A binder for this site on the bacterial UPF0102 protein DDW31_08605 has to accommodate charged and aromatic chemistry side by side. A helix, a neighboring strand and a loop present lysine, arginine and aspartate, whose charges are costly to remove from water, close to tyrosine rings that offer broad surfaces for packing.

Target sequence: MKRGEKGEEQAVNHLLEQGCRIAERNWRSGRKGEIDIIAYDGEVLVFVEVKTRSRGSLGGPLEAVTAAKRKQLTRLATDYLYRTGLYGRVDCRFDVVGIMSAPGGVKLEHIRDAFRG

Starting minibinder, 72 residues: QRRREAFARAMRRIAERMPRMSRAEFHRAMQEAYQQFGDPDEEQIEEFMEAERAYDEMQARARGRRRRRRRQ

Predicted starting complex, target first:
Amino acid sequence: MKRGEKGEEQAVNHLLEQGCRIAERNWRSGRKGEIDIIAYDGEVLVFVEVKTRSRGSLGGPLEAVTAAKRKQLTRLATDYLYRTGLYGRVDCRFDVVGIMSAPGGVKLEHIRDAFRG
Amino acid sequence: QRRREAFARAMRRIAERMPRMSRAEFHRAMQEAYQQFGDPDEEQIEEFMEAERAYDEMQARARGRRRRRRRQ
Repeated sequence: MKRGEKGEEQAVNHLLEQGCRIAERNWRSGRKGEIDIIAYDGEVLVFVEVKTRSRGSLGGPLEAVTAAKRKQLTRLATDYLYRTGLYGRVDCRFDVVGIMSAPGGVKLEHIRDAFRG
Repeated sequence: QRRREAFARAMRRIAERMPRMSRAEFHRAMQEAYQQFGDPDEEQIEEFMEAERAYDEMQARARGRRRRRRRQ
């Protein structure tokens, strides 16, 4: 299991604890990229980016997703919605789940509606 | 080449009809065009995203015009 997959697993467990249903993990659109987690929060479809902070940092939210990454995720989400026939039929949002090492153990931060697509 | 021309025609048809479409009609037209092309490239996906923004902006302007028509 790759290191990123351990952080992803922690994010999945968190989303399940929050009452979300997991729809996809590592959904890939050819060479255009992938979406880490796609989940339903009720009837809202949530596209989730999982980020791991560098070791040695304490507290605070993870650095915002870059403009380039936001654009890529928006294109991927659009592709997903159309391919699955969900375009125009569901409300969507983009979340970020940050996984951080801290003195007391691993800390998870969940930023709901982190950016608009 | 032929697929790119068909894509351009489909998007042009949606753009021309957009002012007369309900949101449901617009979304259905966009879905149909997307399905027709199977695996659009990044530039084509961005054109779908731009059409969505254009439709939303058009709808927002229409709501603004209706508010200005309130009795004075």

The binder meets the site with its second and third helices and the loop between them. Helix 2 lies over target Y82 and Y87, the loop reaches target K32 and R83, and helix 3 runs past target R75, T78 and D79. All structures and binding outcomes here are computational estimates, and none has been measured. Each variant is made from the working design, the best sequence so far, and compared with it. Mutations are always in the binder.

## Variant 1: Y34→V/I45→R

Bearing Y34→V/I45→R, the binder is predicted to bind much less strongly. In the starting design, Y34 on helix 2 hydrogen-bonds to target D79 and rests against target Y82, while I45 on helix 3 nestles among target K32, R75, T78 and D79. The variant cannot be placed reliably on the target. Valine lacks the ring and hydroxyl, and arginine brings positive charge near basic residues, so either could be responsible.

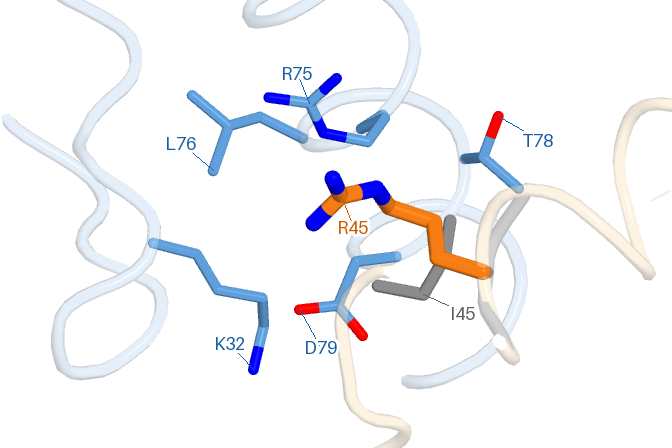
I45→R, overlaid on the earlier design's pose, with target K32, R75, T78 and D79; the old side chain is gray, the new one orange and target residues blue. Throughout, dashed lines are the polar contacts of just the one model drawn; the text follows the consensus of the predictions, so the two can differ.

## Variant 2: H27→P/E52→K

With H27→P/E52→K, affinity is expected to decrease. H27 on helix 2 touches target Y87 and G88, and E52 on helix 3 hydrogen-bonds to target Y82 and Y87. No dependable model of the new complex emerges. Lysine cannot accept hydrogen bonds as glutamate does, and proline can disturb a helix, but this pairing does not separate their effects.

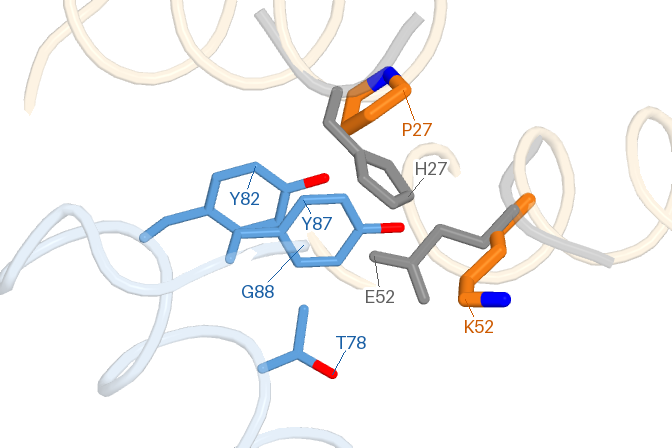
E52→K and H27→P with target T78, Y82, Y87 and G88.

## Variant 3: M30→G/Q31→R

The binder bearing M30→G/Q31→R underperforms the working design in predicted binding. Both original helix 2 residues lie against target Y82, and Q31 also hydrogen-bonds to its backbone. The new contacts are uncertain. Glycine removes a packing side chain and favors helices poorly, while arginine may fail to reproduce the glutamine's geometry.

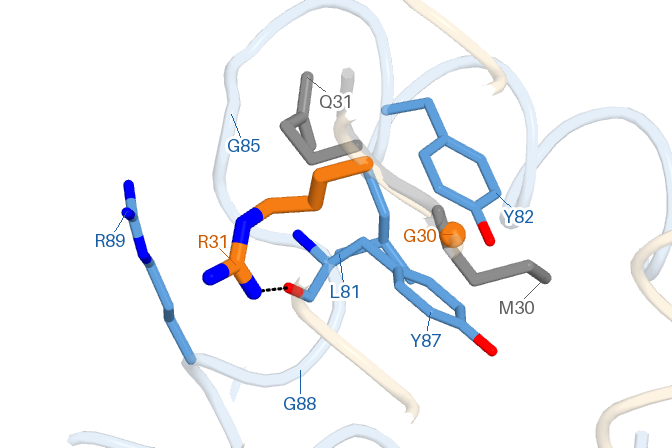
Q31→R and M30→G with target L81, Y82, G85 and Y87.

## Variant 4: I45→Y

Set against the working design, I45→Y is judged worse in computed binding. Isoleucine fits between target K32, R75, T78 and D79, whereas the tyrosine variant has no well-defined bound arrangement. The space beside helix 3 may be too confined for an aromatic ring. The starting sequence remains the working design.

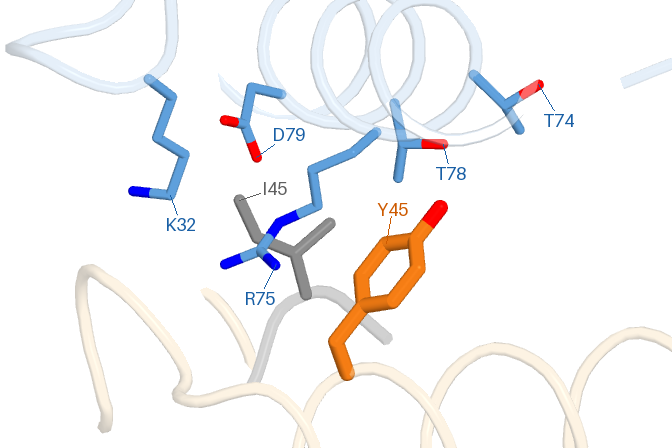
I45→Y with target K32, T74, R75, T78 and D79.

## Variant 5: E42→L/E46→D

For E42→L/E46→D, the predicted verdict is a gain. Both glutamates, early in helix 3, form salt bridges with target R75. L42 gives up its bridge but still packs against target K32 and R75, plausibly because leucine suits the hydrocarbon stems of those side chains. The shorter D46 keeps its bridge while losing its packing, and binder Y34 gains contact with target R83.

One nonpolar residue and one acid may serve this patch better than two acids, although neither mutation can be credited alone. Both enter the working design.

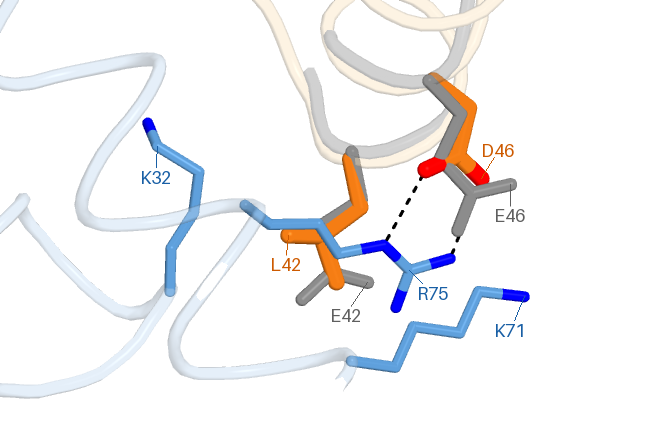
E42→L and E46→D with target K32, K71 and R75.

## Variant 6: I45→Y

In this updated binder, I45→Y sharply reduces predicted binding. I45 still occupies its niche among target K32, R75, T78 and D79, and tyrosine again leaves the complex poorly defined. The nearby changes at binder positions 42 and 46 apparently make no room for the ring.

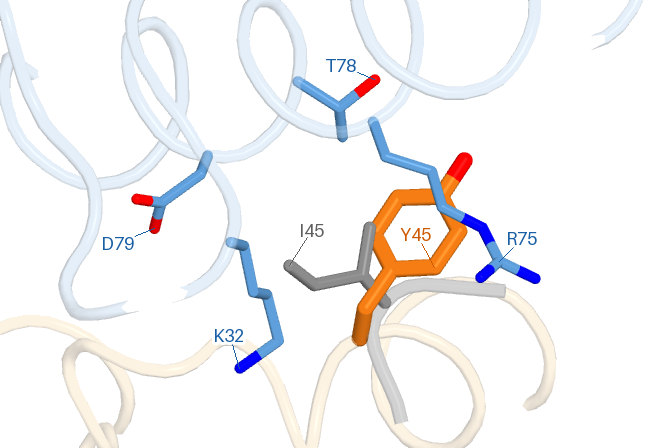
I45→Y with target K32, R75, T78 and D79.

## Variant 7: H27→P/A51→L

Bearing H27→P/A51→L, the binder is predicted to bind more strongly. P27 on helix 2 meets target Y87 and G88, as histidine does. Position 51 on helix 3 makes no lasting target contact as either alanine or leucine, and binder Y34 loses its contact with target R83. These contacts do not explain the gain or assign it to either mutation.

Both are carried forward. Since proline is tolerated here, E52→K becomes the likelier cause of the loss in variant 2.

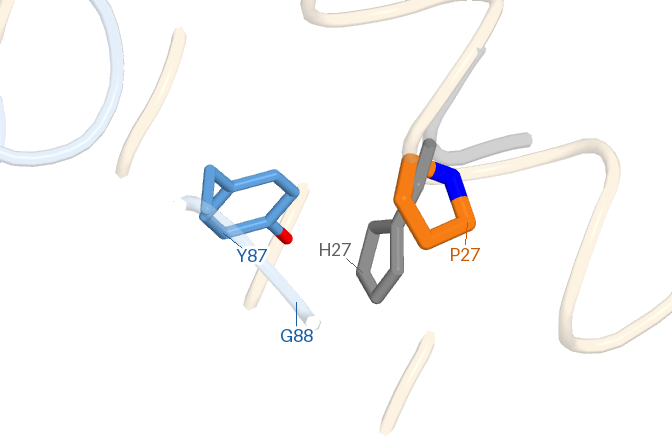
H27→P with target Y87 and G88.

## Variant 8: I45→W

With I45→W, affinity is expected to fall steeply. The compact isoleucine sits against target K32, R75, T78 and D79, but with tryptophan no convincing binding mode is found. Taken with the tyrosine results, this suggests that a large ring keeps helix 3 from seating against the target.

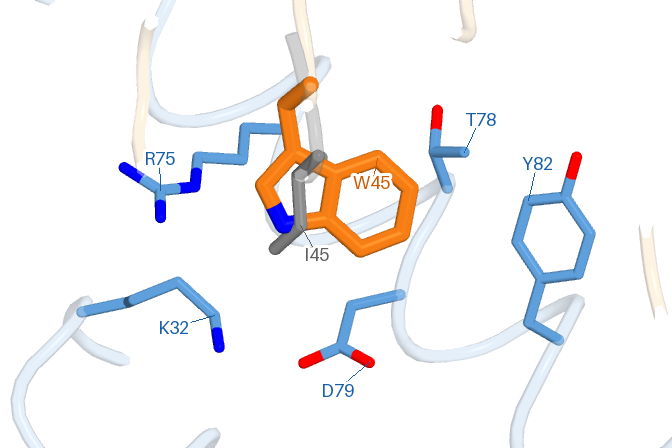
I45→W with target K32, R75, T78, D79 and Y82.

## Variant 9: Q31→L/E52→L

The binder bearing Q31→L/E52→L falls short of the working design in modelled binding. L31 on helix 2 still touches target Y82, and L52 on helix 3 still touches target Y87, but the hydrogen bonds from both positions to target Y82 disappear. Binder P27 also loses contact with target Y87, and binder M30 with both tyrosines. The polar groups may therefore help align their neighbors for packing.

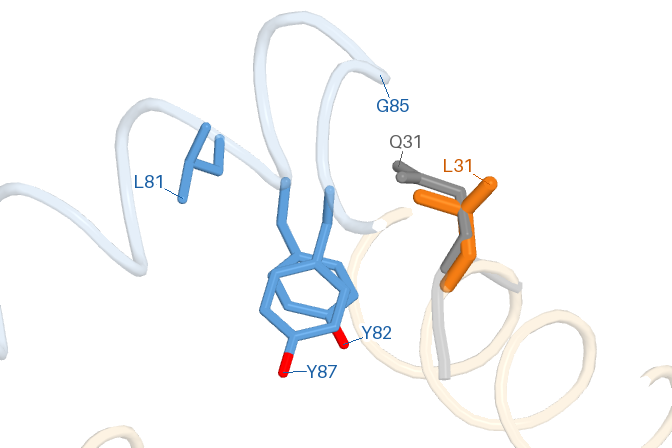
Q31→L with target L81, Y82, G85 and Y87.

## Variant 10: D41→E/D46→R

Compared with the working design, D41→E/D46→R is judged far worse in computed binding. D41 in the binder's loop only grazes target K32, whereas D46 forms a salt bridge with target R75. The variant's placement is unresolved. Reversing the charge opposite an arginine seems more damaging than lengthening a peripheral acid, though the two changes are not tested separately.

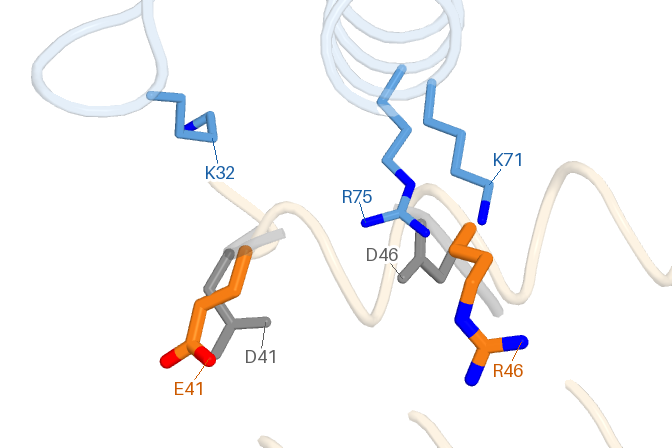
D46→R and D41→E with target K32, K71 and R75.

## Variant 11: I45→M

For I45→M, the prediction is a large loss. Methionine retains the packing against target T78 and D79 but loses that against target K32 and R75. Binder Y34 gains a hydrogen bond and packing with target R83, evidently without compensating. Hydrophobicity alone thus seems insufficient at position 45, where branched isoleucine may fill the space better than a flexible, unbranched chain.

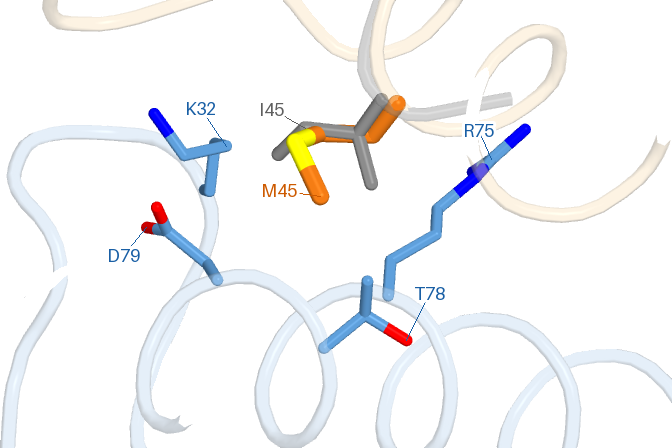
I45→M with target K32, R75, T78 and D79.

## Variant 12: M30→G/Y34→V

In this binder, M30→G/Y34→V greatly reduces predicted binding. In the working design, M30 covers target Y82 and Y87, while Y34 packs against target D79 and Y82 and hydrogen-bonds to the aspartate. The variant yields no trustworthy complex. Shrinking both side chains probably strips helix 2 of much of its contact surface, and both replacements may also weaken the helix.

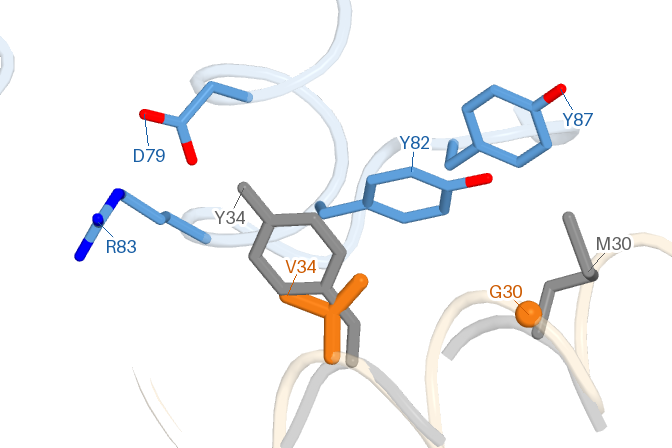
Y34→V and M30→G with target D79, Y82, R83 and Y87.

## Variant 13: L42→A/E52→D

Bearing L42→A/E52→D, the binder is expected to bind less strongly. Both mutations shorten side chains on helix 3. A42 still reaches target R75 but no longer target K32. D52 hydrogen-bonds to target Y87, in place of glutamate's hydrogen bond to target Y82 and packing against target Y87. Lost reach at either position could account for the decline.

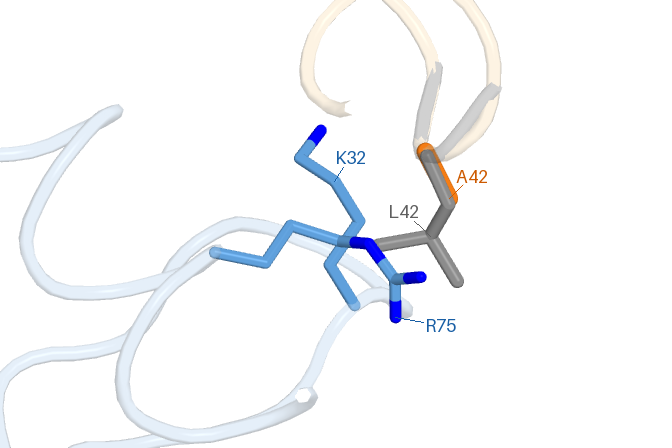
L42→A with target K32 and R75.

## Variant 14: L42→G/D46→N

With L42→G/D46→N, predicted affinity drops sharply. L42 lies against target K32 and R75, and D46 pairs with the charge of that arginine. The new interface cannot be modelled with confidence, but glycine has no side chain to pack, and asparagine keeps aspartate's size without its charge. The start of helix 3 probably loses both kinds of support.

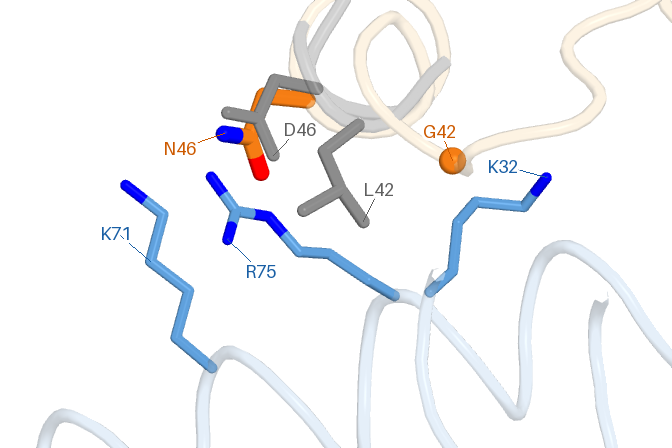
L42→G and D46→N, overlaid on the earlier design's pose, with target K32, K71 and R75.

## Variant 15: M49→Y

The binder bearing M49→Y performs about like the working design in predicted binding. M49 on helix 3 touches target T74, R75 and T78. Tyrosine keeps only the first of these, but packs against target G117 and hydrogen-bonds to its backbone. Binder F26 also gains packing with target Y87, and binder E52 with target Y82. Gains and losses appear to balance, and the working design keeps methionine.

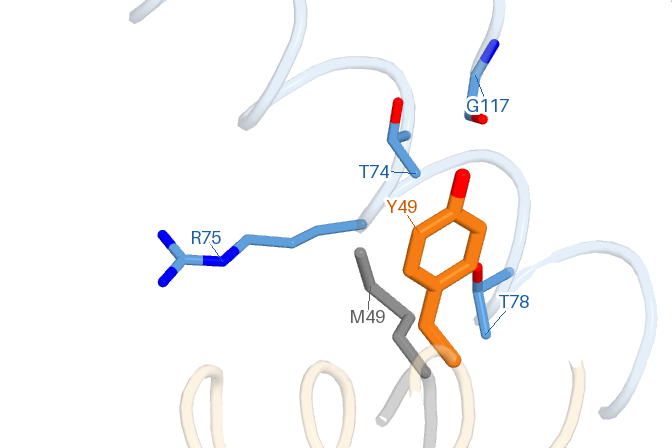
M49→Y with target T74, R75, T78 and G117.

## Variant 16: Q31→L/Y34→T

Against the working design, Q31→L/Y34→T is judged far worse in modelled binding. Q31 hydrogen-bonds to the backbone of target Y82, Y34 hydrogen-bonds to target D79, and both press against the target tyrosine. Where the variant would sit is unclear. Leucine has no polar side-chain group, and threonine is probably too short to put its hydroxyl where tyrosine does.

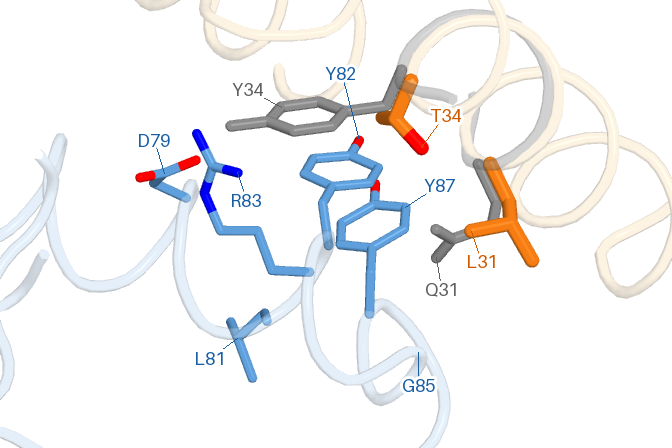
Q31→L and Y34→T, overlaid on the earlier design's pose, with target D79, Y82, R83 and Y87.

## Variant 17: D46→I

For D46→I, the computed verdict is a large loss. Isoleucine cannot replace the salt bridge to target R75, and no reliable bound structure results. This single mutation isolates position 46 and supports the inference from variants 10 and 14 that an acid is needed there.

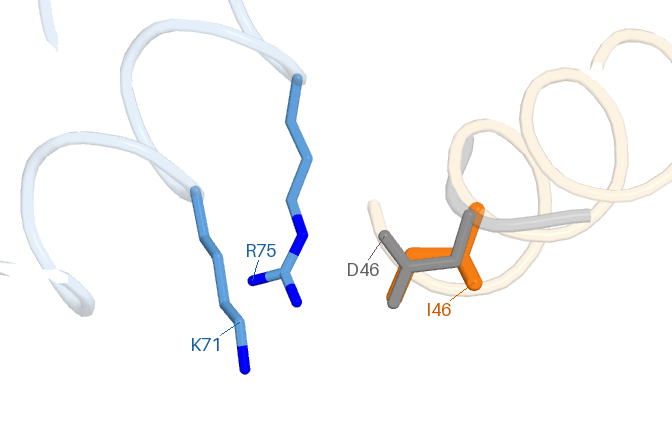
D46→I with target K71 and R75.

## Variant 18: Q35→N

In this binder, Q35→N boosts predicted binding. Neither residue makes persistent contact with the target from this helix 2 position, but the adjacent binder Y34 gains a hydrogen bond and packing with target R83. The benefit may be indirect, through the positioning of that tyrosine, although variant 11 shows that these contacts do not guarantee a gain. The mutation is kept.

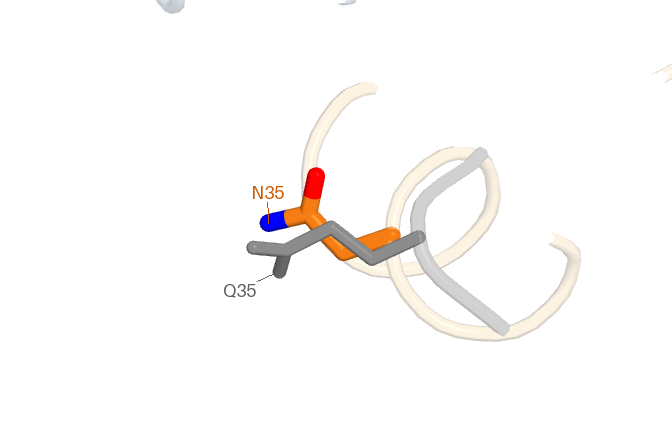
Q35→N, with no target residue near enough to be drawn.

## The resulting design

The best design overall carries H27→P/Q35→N/E42→L/E46→D/A51→L. Its interface is modelled with confidence, and its predicted binding is far better than that of the starting design.

Final sequence: QRRREAFARAMRRIAERMPRMSRAEFPRAMQEAYNQFGDPDLEQIDEFMELERAYDEMQARARGRRRRRRRQ

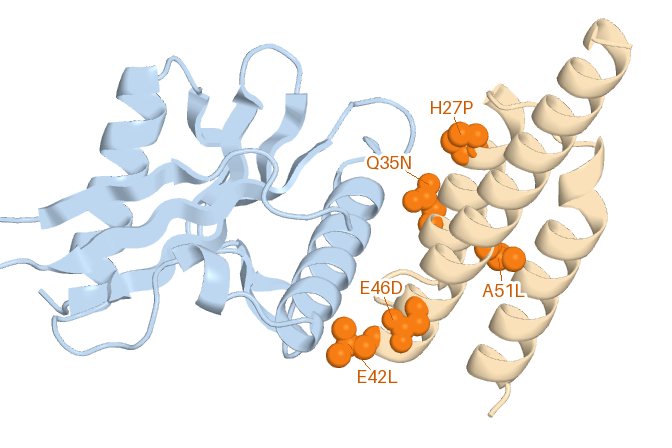
The whole final complex, with the target pale blue, the binder pale orange and side chains that differ from the start as orange spheres.

On binder helix 3, the predictions favor compact, branched isoleucine at 45, against target R75, T78 and D79, and an acid at 46 to pair with target R75. Single mutations support both choices. Leucine at 42, favored together with aspartate at 46, lies along target K32 and R75. Binder position 49 is more permissive and accepts methionine or tyrosine.

Around target Y82 and Y87, the predictions favor packing combined with polar groups: binder M30 for nonpolar cover, Q31 for a hydrogen bond to the target backbone, Y34 to reach target D79 and R83, and E52, although the final model shows it only packing against target Y87. These preferences, like that for binder P27 with L51, rest on paired mutations and are individually less certain. Asparagine is favored at 35 despite having no steady target contact. Binder D39 forms salt bridges with target K32 and R83, the backbone of binder P40 hydrogen-bonds to target K32, and binder F48 rests on target Y82, but these positions are untested.

The predictions disfavor aromatic rings or methionine at 45 and removal of the negative charge at 46. With less certainty about each position, they also argue against shrinking the side chains at 30, 34 and 42, and against trading the polar groups at 31 and 52 for hydrocarbon.